# Fitting a minibinder to a MaoC-like protein

A tryptophan projects from a strand of the target, offering its broad ring to both a helix and a strand of the binder. The target is a MaoC-like domain-containing protein from Pseudomonadota, and its partner is an 81-residue minibinder. Every structure here is a prediction, and every verdict on binding is drawn from those predictions without measurement.

Target sequence: MQRTLDITQAMIDGYGRINGDNDIIHYDHDYAVQRGFRGTLLHGPHMTALAADLGARRYASDWLYRGKLHTKWIGPVCPGDTFVAALNEQGEIEAVSGGKTVMVGSASLAD

Starting binder: MSEEIQKAFNLIDSFNAKYEAGKKPSKKDKKRFKKKVKKLAKVLAKYGVKLEVSDSIDSDGEDTLIIKITFPAGPTWSFEV

A model of the two together, with the target as the first chain:
């Protein structure tokens, strides 16, 4: 099971407006490049929310009560990337963006 | 309640973004972050949300932090940073 999303600055801006996450790394391109990134960054919790969506699709109503989500952000996601998050049969999460793995984790049901 | 959970996500994101470019948090930075998480945990407890932070070690032997959110209905989300 997977989700593909073409990342835009408008998506990043929208997440920030809804959630109040105003860290400059998400909005100032020159600042992000000076920090060594390819551009501004998608918010980590936005990536986790996309993984949560995979868990919800896989486990349906059980996810609401017994869902167990773990994520580790290991790389940047920038505007212009094609972000692909996948959940395998073993409950393992992997997301790729810019040709590299950017998130790993798991989605499972507790007891 | 949603605003307080958003603050938890923002706090985790801010800590992670601060150290992404290969930088590691200092002992002082980790202590300050844990203090902020614990203060927010007291607020979230009023809404039936449990917020925890703990030390951990990844498979490479590197120190990490685990932040765990338990929602009132029972599901959990954890973040390794």
């Amino acid at each position: 099971m997977q989700r593909t999303l073409d990342i835009t600055q408008a998506m990043i801006d929208g997440y920030g407006r809804i959630n109040g996450d105003n860290d400059i790394i998400h909005y100032d391109h020159d600042y992000a490049v000076q920090r060594g990134f390819r551009g501004t960054l998608l918010h980590g919790p936005h990536m986790t929310a996309l993984a949560a969506d995979l868990g919800a699709r896989r486990y349906a109503s059980d996810w609401l009560y017994r869902g167990k989500l773990h994520t580790k952000w290991i790389g940047p996601v920038c505007p212009g990337d094609t972000f692909v998050a996948a959940l395998n049969e073993q409950g393992e999460i992997e997301a790729v963006s810019g040709g590299k793995t950017v998130m790993v984790g798991s989605a499972s049901l507790a007891d | 309640m949603s605003e307080e959970i958003q603050k938890a996500f923002n706090l985790i994101d801010s800590f992670n973004a601060k150290y992404e470019a290969g930088k590691k948090p200092s002992k002082k930075d980790k202590k300050r972050f844990k203090k902020k998480v614990k203060k927010l945990a007291k607020v979230l407890a009023k809404y039936g949300v449990k917020l925890e932070v703990s030390d951990s070690i990844d498979s490479d032997g590197e120190d990490t932090l685990i932040i765990k959110i338990t929602f009132p209905a029972g599901p959990t989300w954890s973040f390794e940073v």

The binder's third strand pairs with the target's backbone at G67, L69 and T71, laying W77 and F79 against target T48. Binder F79 also meets the target's tryptophan, W73, as do I12 and N16 from the binder's first helix. That helix forms hydrogen bonds through N10 and D13, and the loop after it rests on target F37. Each new design is made from the best design so far, initially the starting binder, and compared with it.

## Around the target's tryptophan

Design 1 combines K18E in the first helix with F79Y in the third strand. Computed binding goes down sharply. Binder position 18 loses its backbone hydrogen bond to target R35, and binder N10 loses its bond to target G20. The tyrosine keeps the phenylalanine's contacts with target T48 and W73, but may bury a hydroxyl without a partner. Either mutation could be responsible.

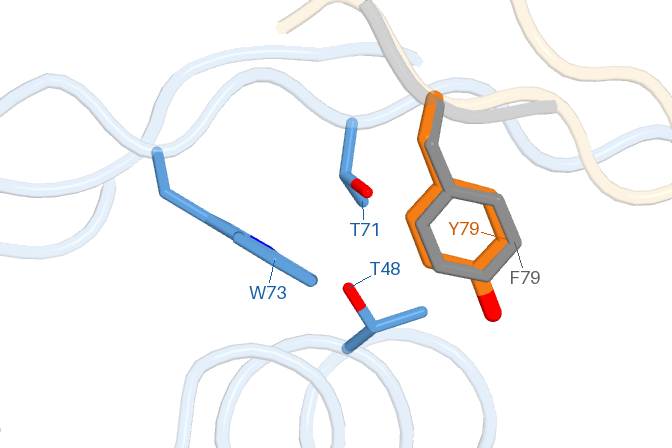
F79Y beside target T48, T71 and W73, with the old side chain in gray, the new one in orange and target residues in blue. Throughout, dashed lines are the polar contacts of just the one model drawn; the discussion ignores those that don't recur across predictions.

Design 2, with N16S and F79H, is far inferior by the score. The serine still touches target W73. The histidine leaves target T48 and hydrogen bonds to T71, while binder W77 shifts away from target A52. The new polar contacts may be poor payment for the disturbed nonpolar packing.

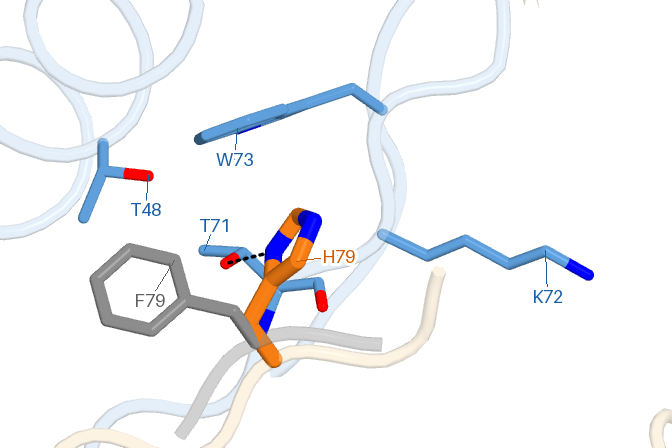
F79H among target T48, T71, K72 and W73.

Design 3 makes N16I in the helix and A21W in the following loop, and is expected to hurt greatly. The isoleucine stays on target W73. Where alanine meets only target F37, tryptophan also reaches L41, W73, I74 and G75. However, binder N10 and K18 lose hydrogen bonds to target G20 and R35, suggesting that the helix shifts to accommodate the pair.

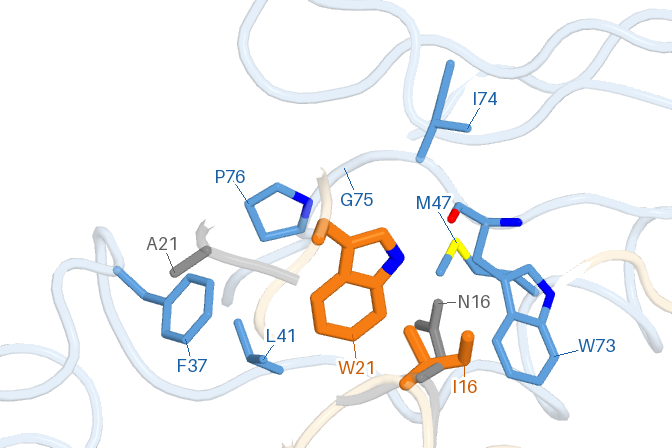
A21W and N16I near target F37, L41, W73 and I74, with the old binder overlaid on the new pose.

## The helix end, its loop and the start of the third strand

Design 4 introduces A17N and P75M. Computed binding goes up, and both mutations are carried forward. In the helix, alanine only grazes the target, whereas asparagine lies against target I25, hydrogen bonds to H26 and uses its backbone to bond to R35.

At the start of the strand, methionine trades proline's contact with target Y65 for W63 and adds a backbone hydrogen bond with target L64. Proline has no amide hydrogen and restricts the backbone, so replacing it plausibly extends the strand pairing. The shares of the two mutations cannot be separated.

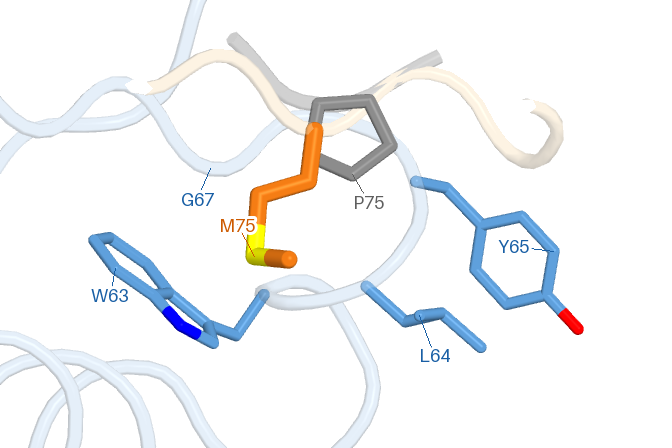
P75M beside target W63, L64, Y65 and G67.

Design 5 places E20L and A21L in the loop. It is superior by the score and becomes the best design so far. Glutamate contacts only target F37, but binder L20 also covers target I74, G75 and P76. Binder L21 settles on target G36 and F37, where alanine makes little contact. This largely nonpolar patch probably favors leucine over a charged or very small side chain.

The binder's helix adjusts too. N16 gains a hydrogen bond to the backbone of target W73, and N17 exchanges target I25 and H26 for L41.

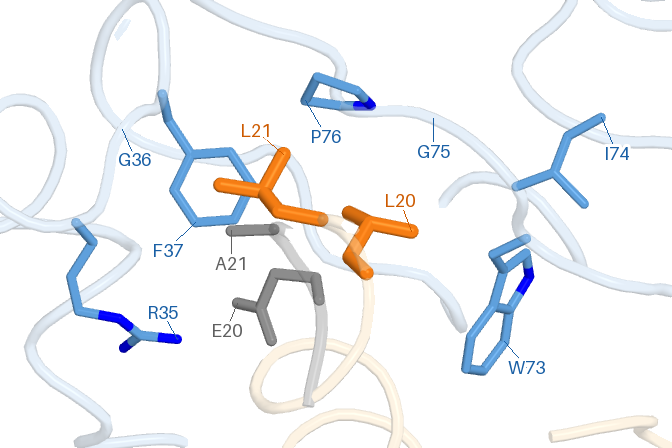
E20L and A21L against target G36, F37, I74, G75 and P76.

## The start of the helix and the strand pairing

Design 6 carries Q6N and T64S, and computed binding holds about level. The shorter amide at binder position 6 keeps the hydrogen bond to target N19. Position 64, in the binder's second strand, has no lasting contact with the target in either form. Neither mutation is kept.

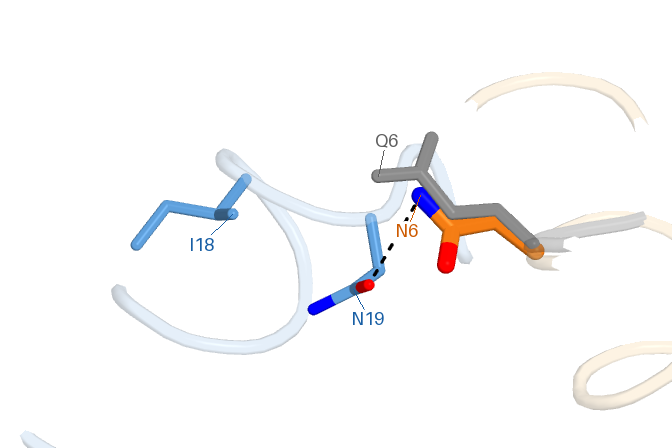
Q6N next to target I18 and N19.

Design 7, with Y19F and T76I, is roughly equal by the score. Binder position 19 stays off the interface. Isoleucine at 76 adds a contact with target K68 and retains threonine's bonds to target G67 and L69, which run through the backbone and need no hydroxyl.

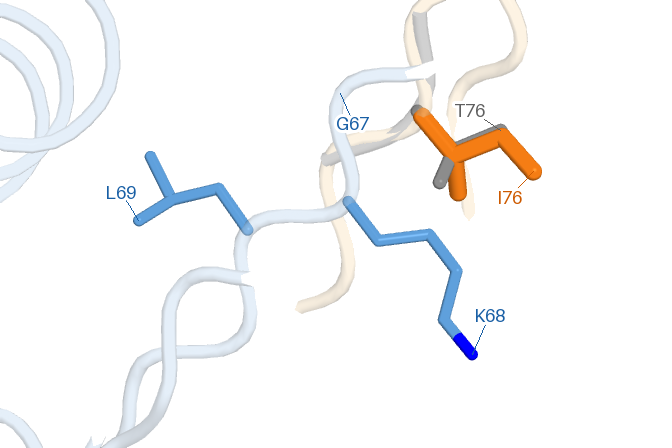
T76I across from target G67, K68 and L69.

Design 8 pairs Q6N with T76I and is expected neither to help nor to hurt. The hydrogen bond to target N19 and the strand pairing persist, and the added contact with target K68 again brings no evident gain. Design 5 remains the best design so far.

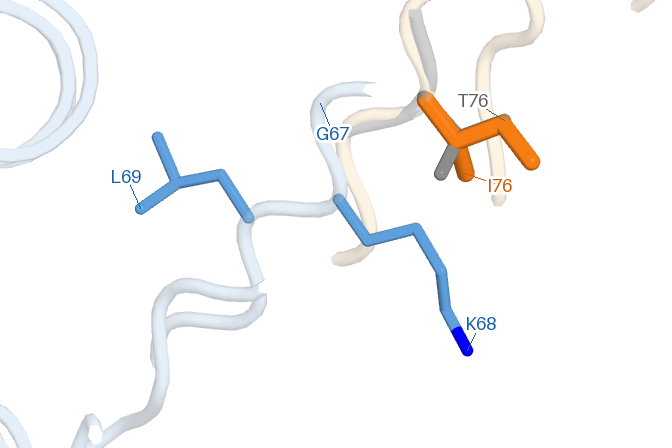
T76I alongside target G67, K68 and L69.

## Along the helix face and the third strand

Design 9 makes F9N and N17D in the helix, and computed binding drops steeply. Binder position 9 still touches target P45, though with a small polar group in place of a ring. The aspartate gives up asparagine's contacts with target R35 and L41, bonding to target H26 but lying close to D23. Repulsion between the carboxylates is a plausible cost, as is poorer nonpolar cover for the proline.

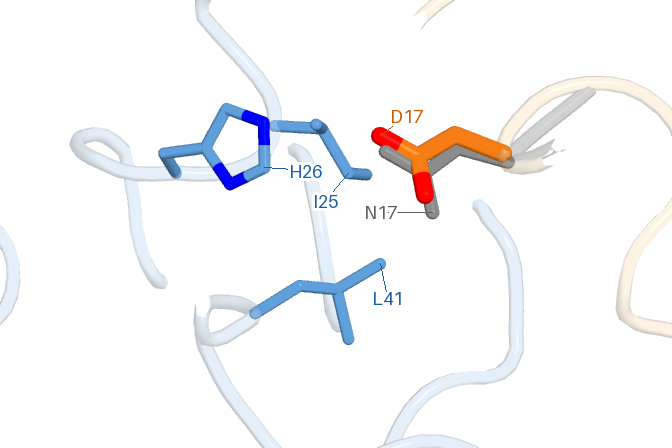
N17D near target I25, H26 and L41.

Design 10 combines F15Y with W77E and leaves computed binding about the same. Binder position 15 makes no stable contact before or after. Glutamate at 77 keeps target L69 but loses the tryptophan's contacts with T48 and A52, while binder M75 now also reaches target L69. The contacts do not explain why removing so large a ring costs so little.

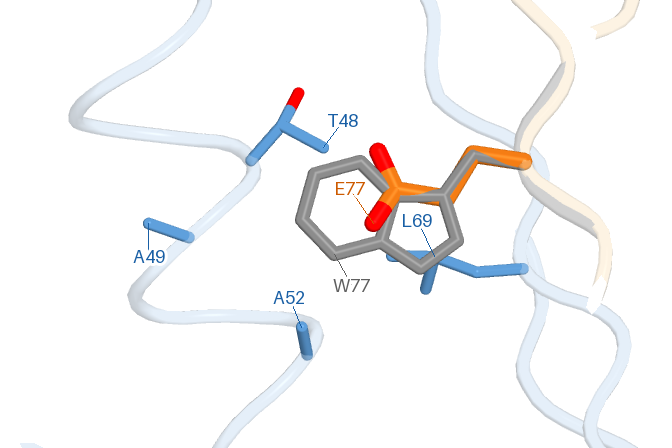
W77E facing target T48, A49, A52 and L69.

Design 11, bearing Q6L and F79Y, is expected to hurt severely. Leucine touches target N19 but cannot supply glutamine's hydrogen bond. Tyrosine moves off target T48 toward T71 and K72 and bonds to the backbone of W73, while binder N10 loses its bond to target G20. Weaker anchoring of the helix and displacement of the ring may both contribute.

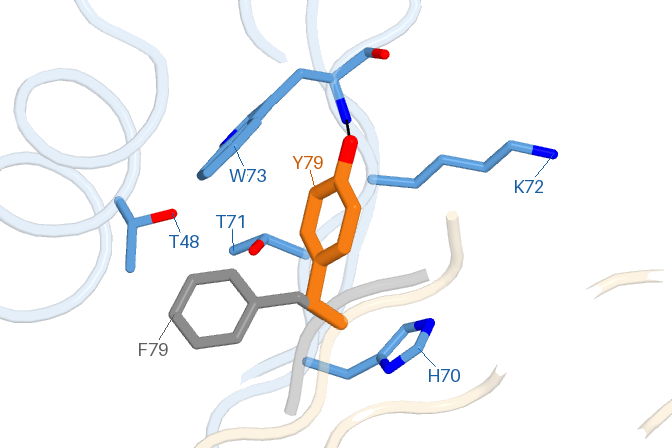
F79Y among target T48, T71, K72 and W73.

Design 12 introduces N17F and E80Y and is inferior by the score. Phenylalanine stays on target L41, but the backbone bond to target R35 disappears, as does the bond from binder N16 to target W73. At the end of the strand, tyrosine preserves the backbone pairing but forfeits glutamate's salt bridge with target K72. At both sites, aromatic packing may fail to replace a polar interaction.

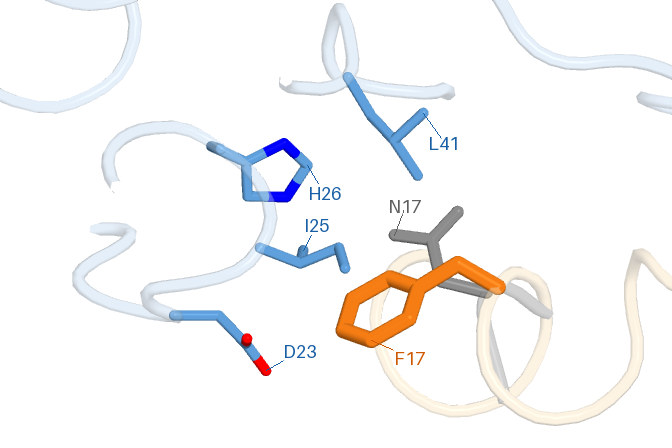
N17F near target D23, I25, H26 and L41.

With N10D and F79Y, design 13 sends computed binding far down. Asparagine at binder position 10 hydrogen bonds to the backbone of target N19 and G20. Aspartate, which lacks a side-chain donor, loses those bonds and puts a negative charge beside target D21. Tyrosine again leaves target T48, and binder D58 loses its salt bridge with target K72. F79Y has now fared badly with three different partners, which casts suspicion on it without isolating it.

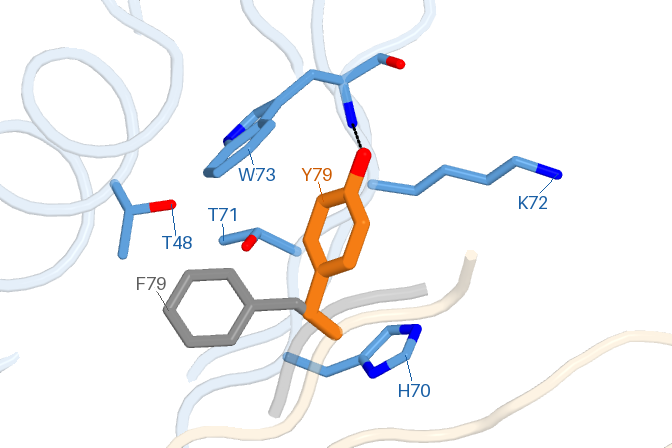
F79Y with target T48, H70, T71, K72 and W73.

Design 14 makes I12T and D13E in the middle of the helix and is markedly inferior by the score. Threonine still meets target W73, with less nonpolar surface. The longer acid remains near target D21 and bonded to G44, but loses aspartate's hydrogen bond to target H26. Binder N10 and N17 also shed contacts, so even a mutation that conserves charge may unsettle this closely fitted stretch.

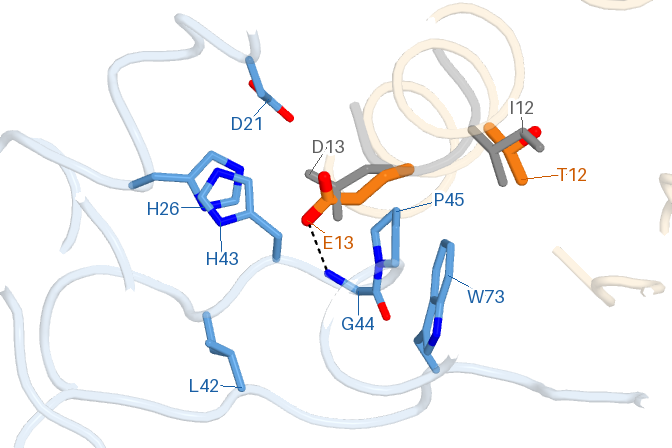
D13E and I12T near target D21, H26, G44, P45 and W73.

Design 15 tries S14Y and F79T, with little change in computed binding. The tyrosine rests against target D23 in place of serine's hydrogen bond. Threonine gives up target T48 and W73 and bonds to the backbone of T71, while binder W77 moves onto target W73. That movement may compensate for the missing ring, although a similar shift does not rescue design 2. Position 79 seems to accept a small polar side chain more readily than a polar ring.

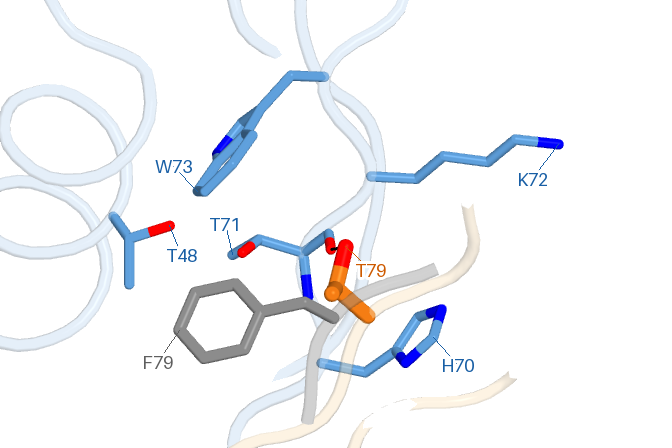
F79T beside target T48, T71 and W73.

Design 16, with I12L and N16L, is expected to hurt a great deal. Both leucines touch target W73, but leucine at 16 cannot make asparagine's hydrogen bond to that residue's backbone. The lost bond may matter, as may the altered branching at position 12. Serine and isoleucine at 16 also accompany large losses before that bond appears, so asparagine's shape may count as well.

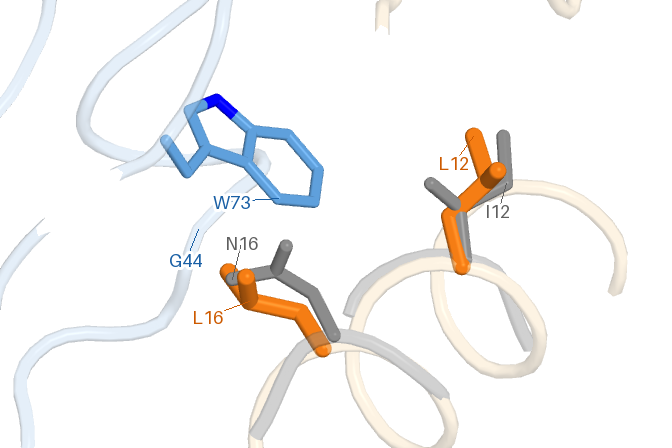
N16L and I12L around target G44 and W73.

## The margins of the strand and helix

Design 17 carries T76V and S78R and is on a par by the score. Both strand positions keep their backbone bonds, spanning target G67, L69 and T71. Arginine lies against target H70 where serine forms a hydrogen bond. The pairing appears to matter more here than the particular side chains.

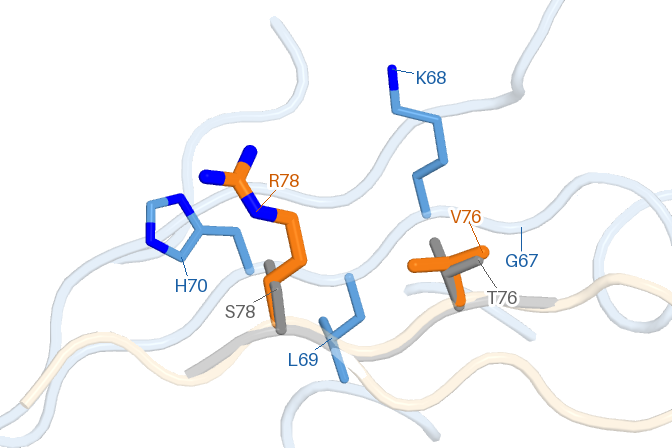
S78R and T76V opposite target G67, K68, L69 and H70.

In design 18, Q6N and A73Y leave computed binding essentially unchanged. Asparagine once more preserves the bond to target N19. In the loop before the binder's third strand, tyrosine touches target L64 and Y65 just as alanine does, and binder M75 loses its packing against L64. The larger side chain reaches no new partner.

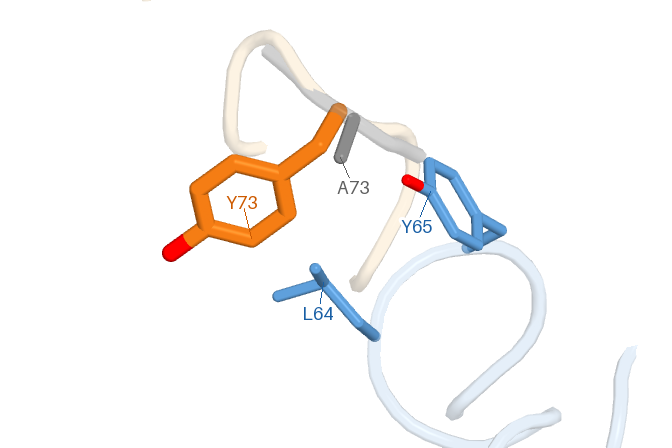
A73Y against target L64 and Y65.

Design 19 joins F9V with S14Y and is expected to make little difference. Valine maintains a nonpolar contact with target P45, and tyrosine again replaces the hydrogen bond to target D23 with packing. Binder N10 loses its bond to target G20 here too, so that loss alone is unlikely to explain the earlier large declines.

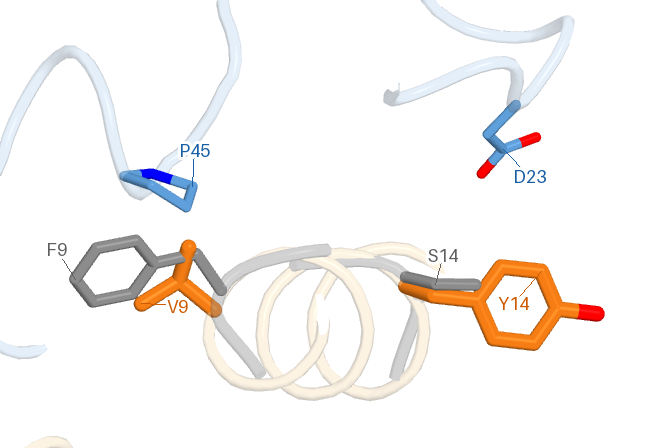
F9V and S14Y near target P45 and D23.

## The whole interface

The best design overall is design 5, which carries A17N, E20L, A21L and P75M. It is far superior to the starting binder by the score, and its interface is predicted with confidence.

Final binder: MSEEIQKAFNLIDSFNNKYLLGKKPSKKDKKRFKKKVKKLAKVLAKYGVKLEVSDSIDSDGEDTLIIKITFPAGMTWSFEV

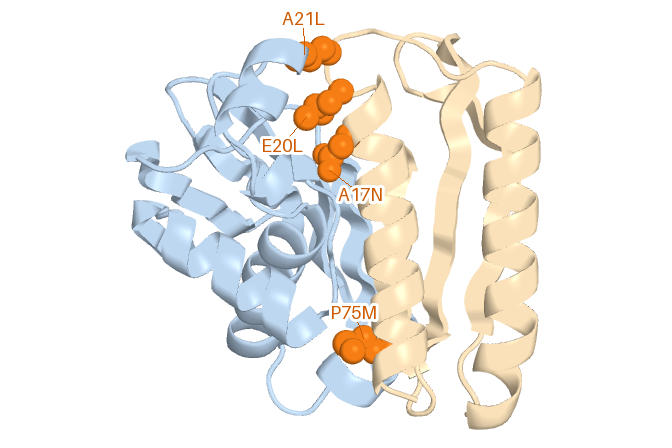
The final complex, with the target in pale blue, the binder in pale orange and the side chains that differ from the start as orange spheres.

The predictions favor a binder strand that pairs with the target's backbone from L64 to T71, beginning with methionine rather than proline at 75 and ending with glutamate at 80 beside target K72. They also favor leucines at binder positions 20 and 21 to cover the nonpolar patch around target F37. Because mutations come in pairs, each single-position preference is an inference.

Along the binder's helix, the favored pattern is an amide at 6, a nonpolar side chain at 9, asparagine at 10 and the short acid aspartate at 13. Isoleucine at 12 and asparagine at 16 attend target W73, and asparagine at 17 lies by target R35 and L41. Binder positions 14, 73, 76, 77 and 78 tolerate the replacements tried, and position 79 accepts phenylalanine or threonine.

The predictions disfavor tyrosine or histidine at binder position 79, new acids near target D21 and D23, and nonpolar replacements for the helix's hydrogen-bonding amides. Added bulk is expected to help where it covers nonpolar target surface and leaves the helix and strand anchored.